# Substitutions in an antibody against a bacterial transcriptional regulator

The target is a transcriptional regulator from Enterobacteriaceae, or possibly one domain of it. The site combines a long, highly charged loop with nearby helical surfaces. Every structure and binding outcome here comes from prediction, and nothing has been measured.

Target sequence: MTLTQIHALLAVLEYGGFTEASKRLYMTQSAVSQAISALEDELGVDILIRERRKEIEITAAGSRIVRHLRAIQRDVNAVKEIAEQEKTNPTRTLRIGCFPSACACILPRCDSLF

Starting antibody Fv: VH: QVQLQQSRAELARPGASVKMSCKASGYIFELHTMQWVKQRPGQALEWIGYILIYTQYVKNNQKFKDKATLTADKSSSTAYMQLSSLTSDDSAVYYCARRKSNKAYWGQGTTLTVSS VL: DIVLTQSPAILSVTPGDSVSLSCRASQSVDDDLHWYQQRSHESPRLLITYANRLASGIPSRFSGNGSGTDFTLNINSVETEDFGMYFCQQDDDYPDTFGGGTKLEIK

Co-folded model of the target and the binder:
């Protein structure tokens, strides 16, 4: 299971089809379809319903799986964000990091936190 | 038993907006699309667009891009269509519909009358 | 947009007659052509899907044929409940489009 496969599946769902997903990902439609098929083959279940219609529908198993794939994508994005924060503050070794709502500043507010 | 129950008839003035509903039952609402269709009296049906409920992705007919806004509430199994900047041309019956394989399900229609 | 042209516009018949309704597409829609019936003051009802597949719950007196651009809906031995409007619809390419309809009326 690869991040490219996850991204392809989530893009098809978000953009409503293979054509728009392929444009947004700078991939061919066949490459998008192959990535999703490979993911489904590895998992042993269908995630998308690919009837002759162009509209994308989701299997019941697929809807449960996609919730977890979205969580994986969020964690990948969080890793990238942390790395960017380190580049913005390369000299900071004692920084107090706060995401909204999930992190309260424990010390008096220090400027330039994020 | 699949049912699509649409909201009651609407009377509106030009320039107003209306929001009509389509409540689904008898299937897993969020796994599928909901179509919207317009029919003026004595005329052919016009496809407005669909919403993929799971992601809230909307595909509009370009003709209705600035007229109709499609949304859905997964928790109430209800799809919505808002029509904005109403004119007399918007007076019609509006249907929600779902087609799966060799079956189709249509709401009973919501009649919109726009009068000065 | 794909234009669907239906003919005739009006077809007057006596119950028991057999009829054929035509739908022609402005470009090929393969077999992505569907037939609907709409009785007066009712919602549309799917009759035929994918050109020739009978929809669930539809009597076998209805049948469809064609592919590409030329499609036909057949009604063998019209019954009194069959009077109303008939539309073809394509979903091969966006936007989905409908034909102007054929009115089947009692003679």
């Amino acid at each position: 299971m690869t991040l490219t496969q996850i991204h392809a599946l989530l893009a098809v769902l978000e953009y409503g089809g293979f054509t728009e997903a392929s444009k947004r990902l700078y991939m061919t439609q066949s490459a998008v379809s192959q990535a999703i098929s490979a993911l489904e083959d590895e998992l042993g279940v269908d995630i998308l319903i690919r009837e002759r219609r162009k509209e994308i529908e989701i299997t019941a198993a697929g809807s449960r799986i996609v919730r977890h794939l979205r969580a994986i994508q969020r964690d990948v994005n969080a890793v990238k964000e942390i790395a960017e924060q380190e580049k913005t503050n390369p000299t900071r070794t004692l920084r107090i990091g706060c995401f909204p709502s999930a992190c309260a500043c424990i010390l008096p507010r220090c400027d330039s936190l994020f | 038993q699949v049912q699509l129950q649409q909201s009651r008839a609407e009377l509106a003035r030009p320039g107003a907006s209306v929001k009509m509903s389509c409540k689904a039952s008898g299937y897993i609402f969020e796994l599928h699309t909901m179509q919207w269709v317009k029919q003026r009296p004595g005329q052919a049906l016009e496809w407005i667009g669909y919403i993929l409920i799971y992601t809230q992705y909307v595909k509009n007919n370009q003709k209705f891009k600035d007229k109709a806004t499609l949304t859905a509430d997964k928790s109430s199994s209800t799809a919505y269509m808002q029509l904005s900047s109403l004119t007399s041309d918007d007076s019609a019956v509006y249907y929600c519909a779902r087609r799966k394989s060799n079956k189709a399900y249509w709401g009973q229609g919501t009649t919109l009358t726009v009068s000065s | 947009d794909i234009v669907l042209t239906q003919s005739p516009a009006i077809l007057s018949v006596t119950p028991g007659d057999s009829v054929s309704l035509s739908c022609r597409a402005s470009q090929s829609v393969d077999d992505d052509l569907h037939w609907y019936q709409q009785r007066s003051h009712e919602s549309p009802r799917l009759l035929i899907t994918y050109a020739n597949r009978l929809a669930s719950g539809i009597p076998s007196r209805f049948s469809g044929n064609g592919s590409g651009t030329d499609f036909t809906l057949n009604i063998n031995s019209v019954e009194t409940e069959d009077f109303g409007m008939y539309f073809c619809q394509q979903d091969d390419d966006y936007p989905d489009t409908f034909g102007g309809g054929t009115k089947l009326e009692i003679k």

The binder's heavy and light chains are labelled HC and LC, and each is numbered sequentially. Every round modifies the parent, meaning the best design so far, and is compared with it.

## Round 1: LC D31A

Problem: LC D31, in CDR-L1, forms a salt bridge with target R52. What does alanine do here?

Solution: Computed binding goes down, and the parent stays. Alanine hardly reaches R52, so the lost charge pair is the likely cost. A new hydrogen bond from HC Y50 to the target G16 backbone does not compensate.

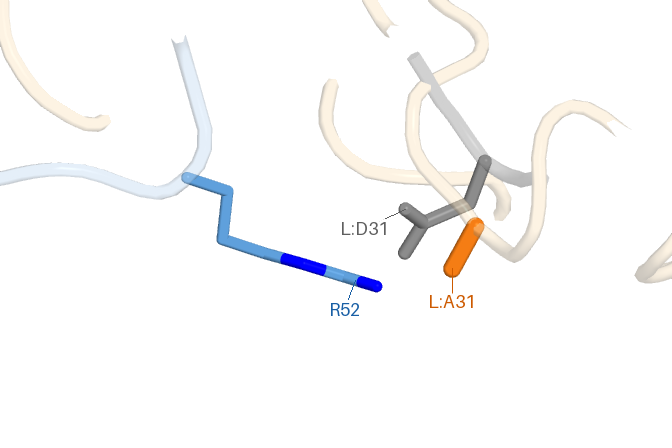
LC D31A beside target R52, with the old side chain gray, the new one orange and target residues blue. These views use one predicted model apiece and draw its polar contacts as dashes; the text follows the consensus of the predictions, so the two can differ.

## Round 2: LC D93H

Problem: LC D93, in CDR-L3, only grazes target K54. How does histidine compare?

Solution: The variant scores about level with the parent and is not kept. Histidine also just grazes K54, suggesting that this position contributes little.

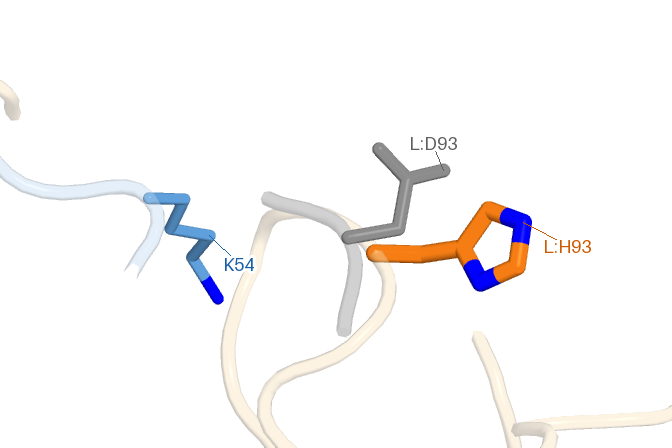
LC D93H near target K54.

## Round 3: HC L52Y and LC Y94T

Problem: HC L52, in CDR-H2, lightly touches target L13 and I56, while LC Y94, in CDR-L3, rests against target K54. What follows from tyrosine and threonine, respectively?

Solution: The predicted effect is strongly negative, and no reliable complex emerges. Tyrosine may bring a hydroxyl into nonpolar surroundings, or threonine may be too short to cover K54. The two cannot be separated.

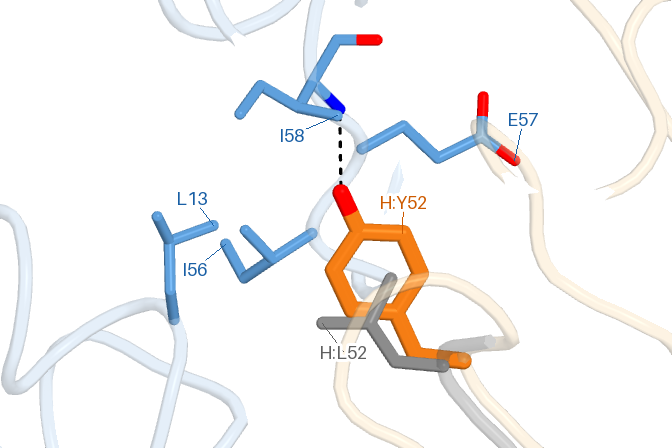
HC L52Y with target L13, I56, E57 and I58.

## Round 4: HC Y50R

Problem: HC Y50, in CDR-H2, lies against target E55. What happens with a positively charged arginine?

Solution: The result is a large predicted loss, with no dependable binding mode. Although arginine could in principle pair with E55, the aromatic ring's shape probably matters more here.

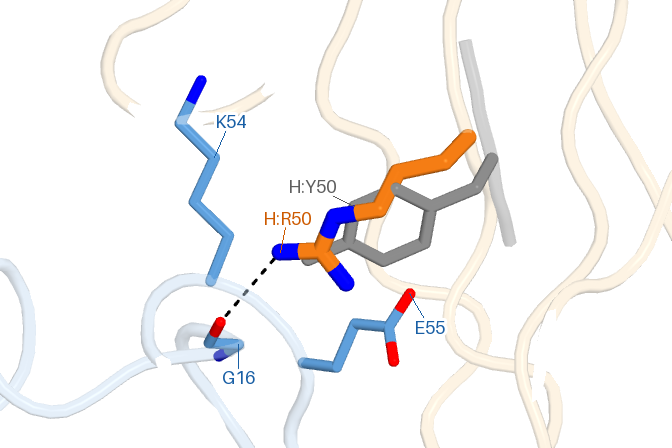
HC Y50R with target G16, K54 and E55.

## Round 5: HC Y54K

Problem: HC Y54, in CDR-H2, packs against target I58, S63, V66 and R70 and hydrogen-bonds to the S63 backbone. How does lysine fare?

Solution: Computed binding goes down sharply, and the binder cannot be placed with confidence. Lysine likely fails to replace the ring's broad surface, and its charge would sit near target R67 and R70.

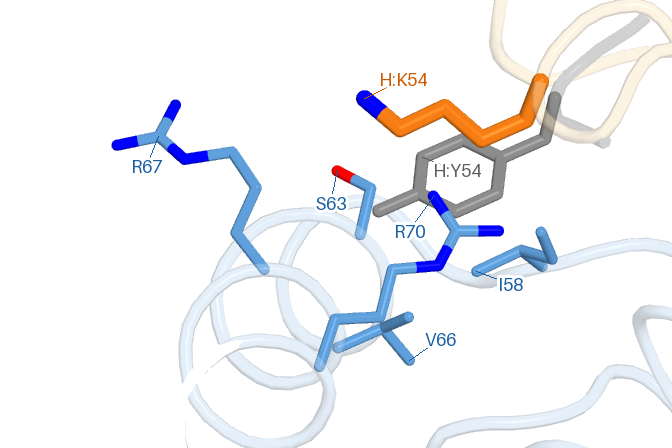
HC Y54K, overlaid on the parent's pose, with target I58, S63, V66, R67 and R70.

## Round 6: HC Y50H and LC D32W

Problem: HC Y50 contacts target E55, and LC D32, in CDR-L1, brushes target R52. What do histidine and tryptophan do in their places?

Solution: The pair scores far below the parent and yields no trustworthy pose. Histidine offers a smaller ring, while tryptophan adds bulk and removes a negative charge near R52. Either could be responsible.

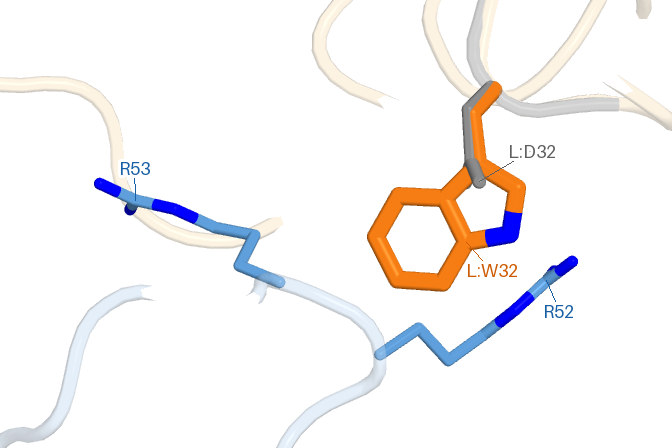
LC D32W, overlaid on the parent's pose, with target R52 and R53.

## Round 7: HC S101T and LC Y94K

Problem: HC S101, in CDR-H3, makes slight contact with target E51, and LC Y94 leans on target K54. What comes of threonine and lysine?

Solution: Predicted binding is essentially unchanged, so the parent stays. Threonine remains peripheral, while lysine forms a salt bridge with target E55. That may be offset by losing the K54 packing, the HC K100 salt bridge to target E51 and the LC D91 backbone hydrogen bond to K54.

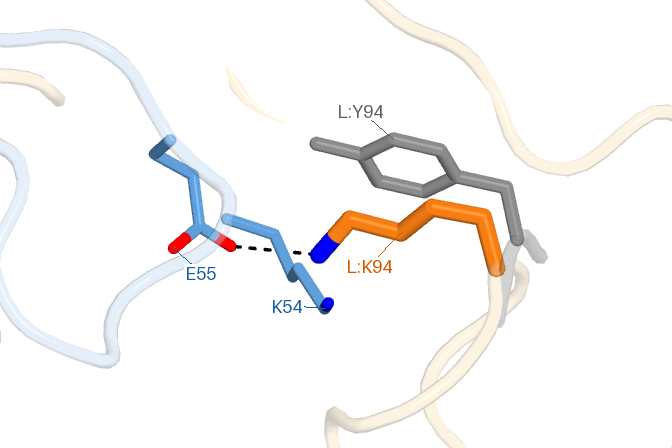
LC Y94K with target K54 and E55.

## Round 8: LC D93E and LC D96Y

Problem: In CDR-L3, LC D93 skims target K54, and LC D96 sits near the similarly charged target E55. What is the effect of glutamate and tyrosine, respectively?

Solution: The pair brings a large predicted gain and becomes the parent. LC E93 still hardly meets K54, but LC Y96 packs against E55 and hydrogen-bonds to it. Replacing repulsion with a favorable contact is the likeliest explanation, though neither substitution is tested alone. The gain comes despite losing the same HC K100 and LC D91 bonds as in round 7.

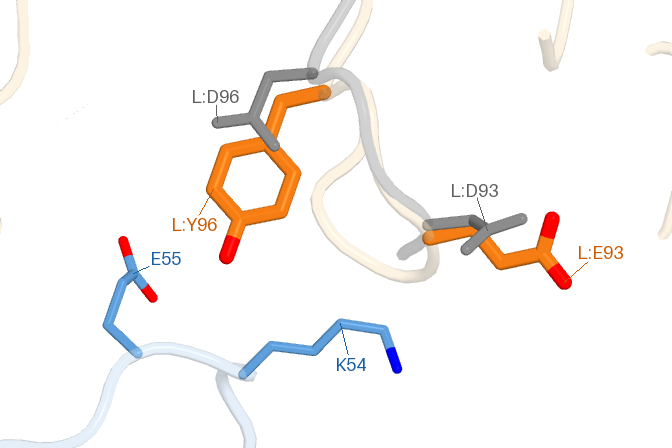
LC D96Y and LC D93E with target K54 and E55.

## Round 9: HC L31I and HC T55V

Problem: HC L31, in CDR-H1, touches target I58, T59 and A60 and shares a backbone hydrogen bond with I58. HC T55, in CDR-H2, contacts target L13 and hydrogen-bonds to its backbone. How do isoleucine and valine compare?

Solution: Together they are predicted to diminish binding greatly. Isoleucine loses contact with T59, and valine, lacking a hydroxyl, loses the hydrogen bond to L13. LC Y96 also stops packing against target E55. These losses plausibly outweigh a new hydrogen bond from HC Y57 to the target Y15 backbone.

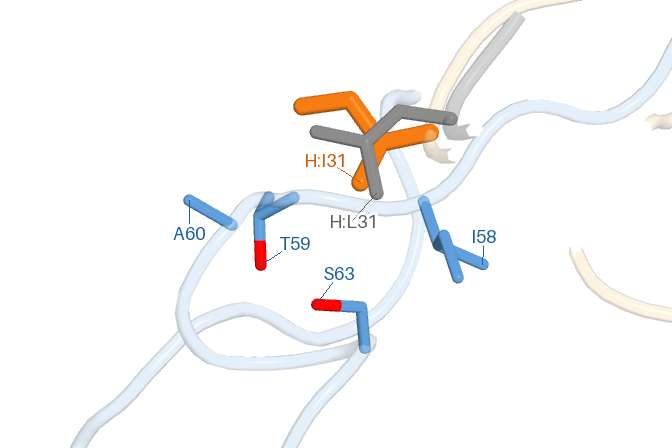
HC L31I with target I58, T59, A60 and S63.

## Round 10: HC L31E and HC Q35N

Problem: HC L31 lies along target I58 to A60, and HC Q35, also in CDR-H1, hydrogen-bonds to target E55. What results from glutamate and asparagine?

Solution: The variant scores well below the parent, without a credible pose. Glutamate may be costly to bury, or the shorter asparagine may not reach E55.

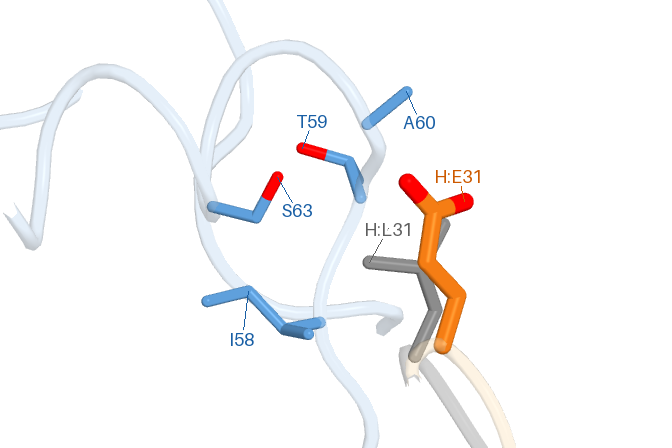
HC L31E, overlaid on the parent's pose, with target I58, T59, A60 and S63.

## Round 11: HC L31N and HC Y54F

Problem: HC L31 covers target I58 to A60, while HC Y54 packs against target I58, S63, V66 and R70 and bonds to the S63 backbone. What happens with asparagine and phenylalanine?

Solution: The predicted effect is positive, and this becomes the parent. Asparagine keeps the I58 contacts and adds hydrogen bonds to S63 and the T59 backbone, while HC I28 now meets A60. Phenylalanine gives up its predecessor's hydrogen bond but preserves the packing. The new polar contacts may explain the gain, although credit belongs to the pair.

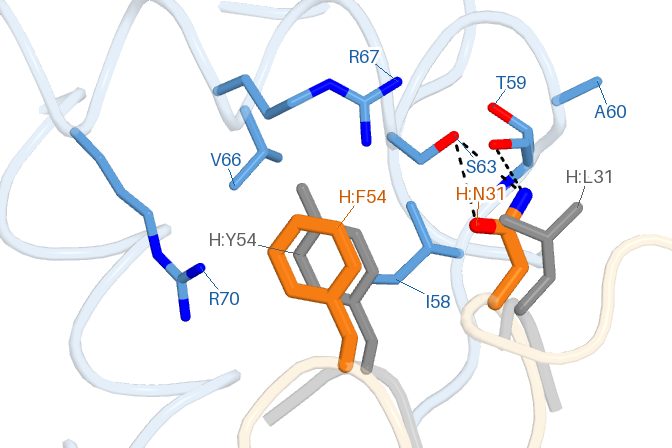
HC L31N and HC Y54F with target I58, T59, A60, S63, V66, R67 and R70.

## Round 12: HC Y57Q and LC Y96Q

Problem: HC Y57, in CDR-H2, rests on target Y15 and G16, and LC Y96 packs against and hydrogen-bonds to target E55. How does glutamine fare at both positions?

Solution: Computed binding goes down steeply, leaving the pose uncertain. Glutamine can form hydrogen bonds but has no ring, so lost packing at either position is a plausible cause.

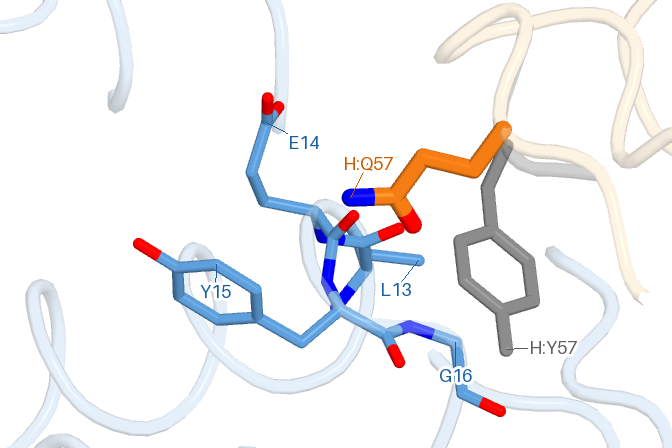
HC Y57Q, overlaid on the parent's pose, with target L13, E14, Y15 and G16.

## Round 13: HC R99I

Problem: HC R99, in CDR-H3, packs against target R53 and makes a backbone hydrogen bond with it, bringing like charges together. What does isoleucine change?

Solution: The predicted effect is neutral, and the parent stays. Isoleucine keeps the packing and hydrogen bond, and HC F54 gains contact with target R67. The contacts do not explain why removing the repulsion brings no benefit.

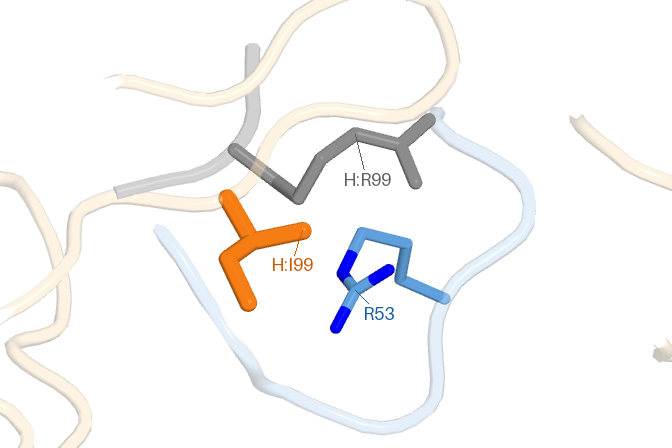
HC R99I beside target R53.

## Round 14: HC T55S and HC R99L

Problem: HC T55 touches target L13 and E14 and hydrogen-bonds to the L13 backbone, while HC R99 packs and bonds with target R53. How do serine and leucine compare?

Solution: The pair scores roughly even with the parent and is not adopted. Serine loses the packing but keeps the hydrogen bond, and leucine keeps only the packing on R53. Together with round 9, this hints that the hydroxyl at HC 55 matters more than the methyl.

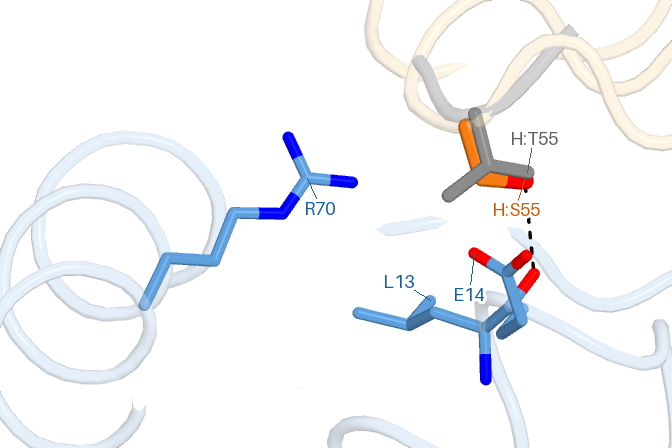
HC T55S with target L13, E14 and R70.

## Round 15: HC L52I and LC Y50K

Problem: HC L52 grazes target L13 and I56, and LC Y50, in CDR-L2, lies against target R52. What follows from isoleucine and lysine?

Solution: A heavy predicted loss follows, with no reliable placement of the binder. Lysine puts a positive charge beside R52, making it a reasonable suspect, but isoleucine's different branching could also contribute.

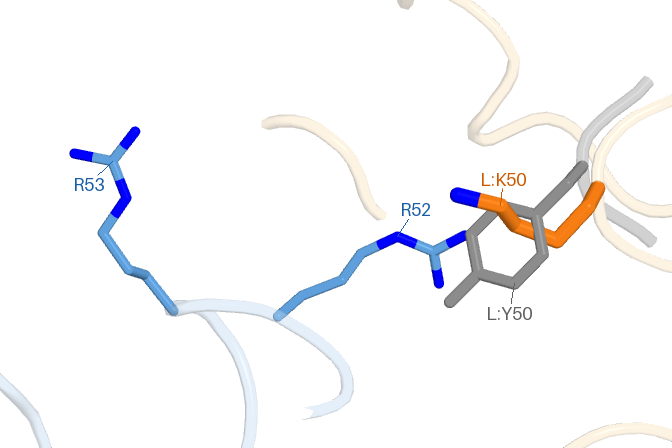
LC Y50K with target R52 and R53.

## Round 16: HC E30R

Problem: HC E30, in CDR-H1, forms a salt bridge with target R67. What does arginine do here?

Solution: This substitution is predicted to diminish binding severely. Arginine loses the salt bridge and only brushes target S63, probably because R67 now repels it.

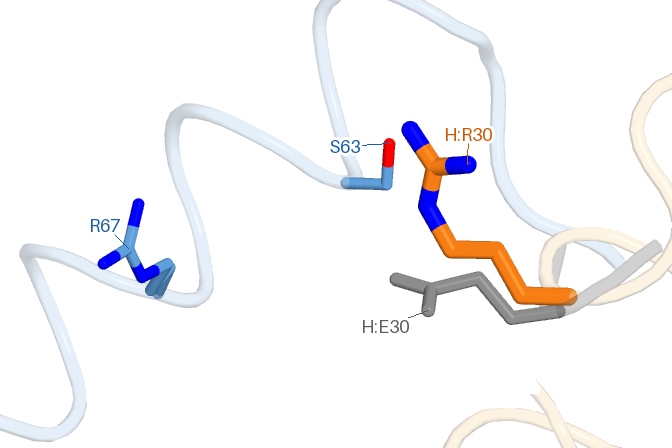
HC E30R with target S63 and R67.

## Round 17: HC T33F and HC R99Q

Problem: HC T33, in CDR-H1, packs against target E55 and makes backbone and side-chain hydrogen bonds with target E57. HC R99 contacts target R53. What comes of phenylalanine and glutamine?

Solution: The predicted effect is very negative, and no convincing complex forms. Because HC 99 tolerates other replacements, suspicion falls on phenylalanine, which lacks threonine's hydroxyl and may crowd the loop. Glutamine is not ruled out.

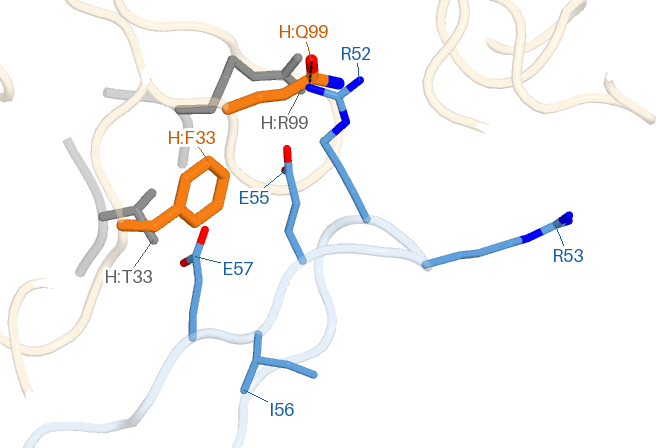
HC T33F and HC R99Q with target R52, R53, E55, I56 and E57.

## Round 18: HC L52F

Problem: HC L52 makes only light contact with target L13 and I56. How does phenylalanine fare?

Solution: It is predicted to boost binding and becomes the parent. The ring packs against target L13, I56, E57 and I58, apparently filling space that leucine leaves open. The loss with tyrosine in round 3 may therefore reflect its hydroxyl or the accompanying LC Y94T.

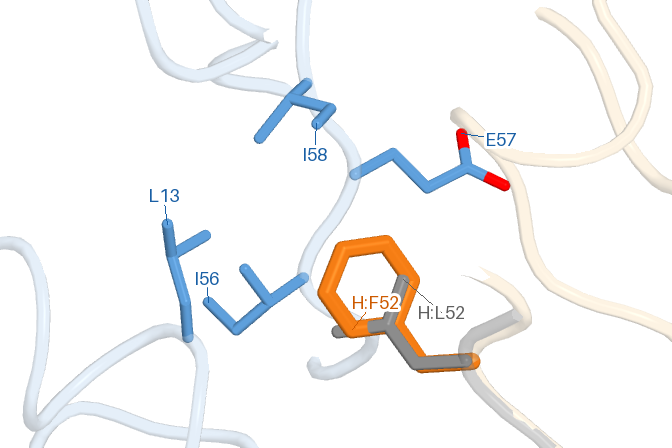
HC L52F with target L13, I56, E57 and I58.

## The final design

The best design overall carries HC L31N, L52F and Y54F with LC D93E and D96Y. It scores far above the starting antibody, and its interface is predicted with confidence.

Final sequence: VH: QVQLQQSRAELARPGASVKMSCKASGYIFENHTMQWVKQRPGQALEWIGYIFIFTQYVKNNQKFKDKATLTADKSSSTAYMQLSSLTSDDSAVYYCARRKSNKAYWGQGTTLTVSS VL: DIVLTQSPAILSVTPGDSVSLSCRASQSVDDDLHWYQQRSHESPRLLITYANRLASGIPSRFSGNGSGTDFTLNINSVETEDFGMYFCQQDDEYPYTFGGGTKLEIK

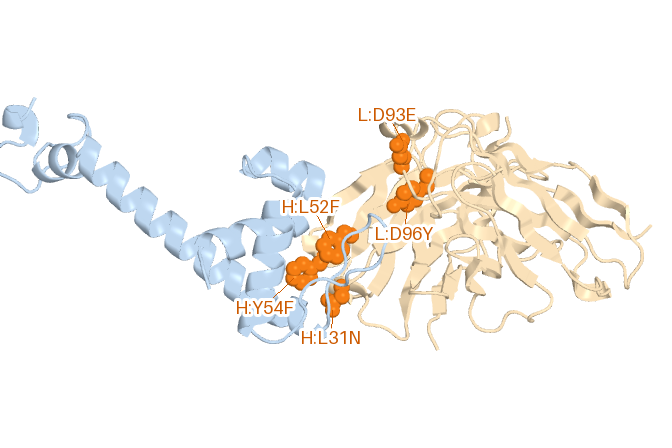
The final complex, with the target pale blue, the binder pale orange and side chains that differ from the start as orange spheres.

## What this target wants

The predictions favor aromatic rings on the target's nonpolar surfaces: phenylalanine at HC 52 against L13, I56 and I58, and at HC 54 against I58 and V66. The best design also keeps tyrosines at HC 57, over target Y15 and G16, and at LC 50, against target R52.

Around target E55, they favor neutral side chains that pack or donate hydrogen bonds, namely HC Y50, HC Q35 and LC Y96. Small polar residues suit HC 31, 33 and 55, which bond to target S63, E57 and the L13 backbone, respectively, though the evidence comes from paired substitutions. Acidic residues belong at HC 30 and LC 31, opposite target R67 and R52. HC 99 and LC 93 appear more permissive.

The predictions argue against positive charge at HC 30, 50 and 54 and against removing the acid at LC 31. More tentatively, they disfavor an acid at LC 96, lysine at LC 50, bulk at HC 33 and losing the hydroxyl at HC 55.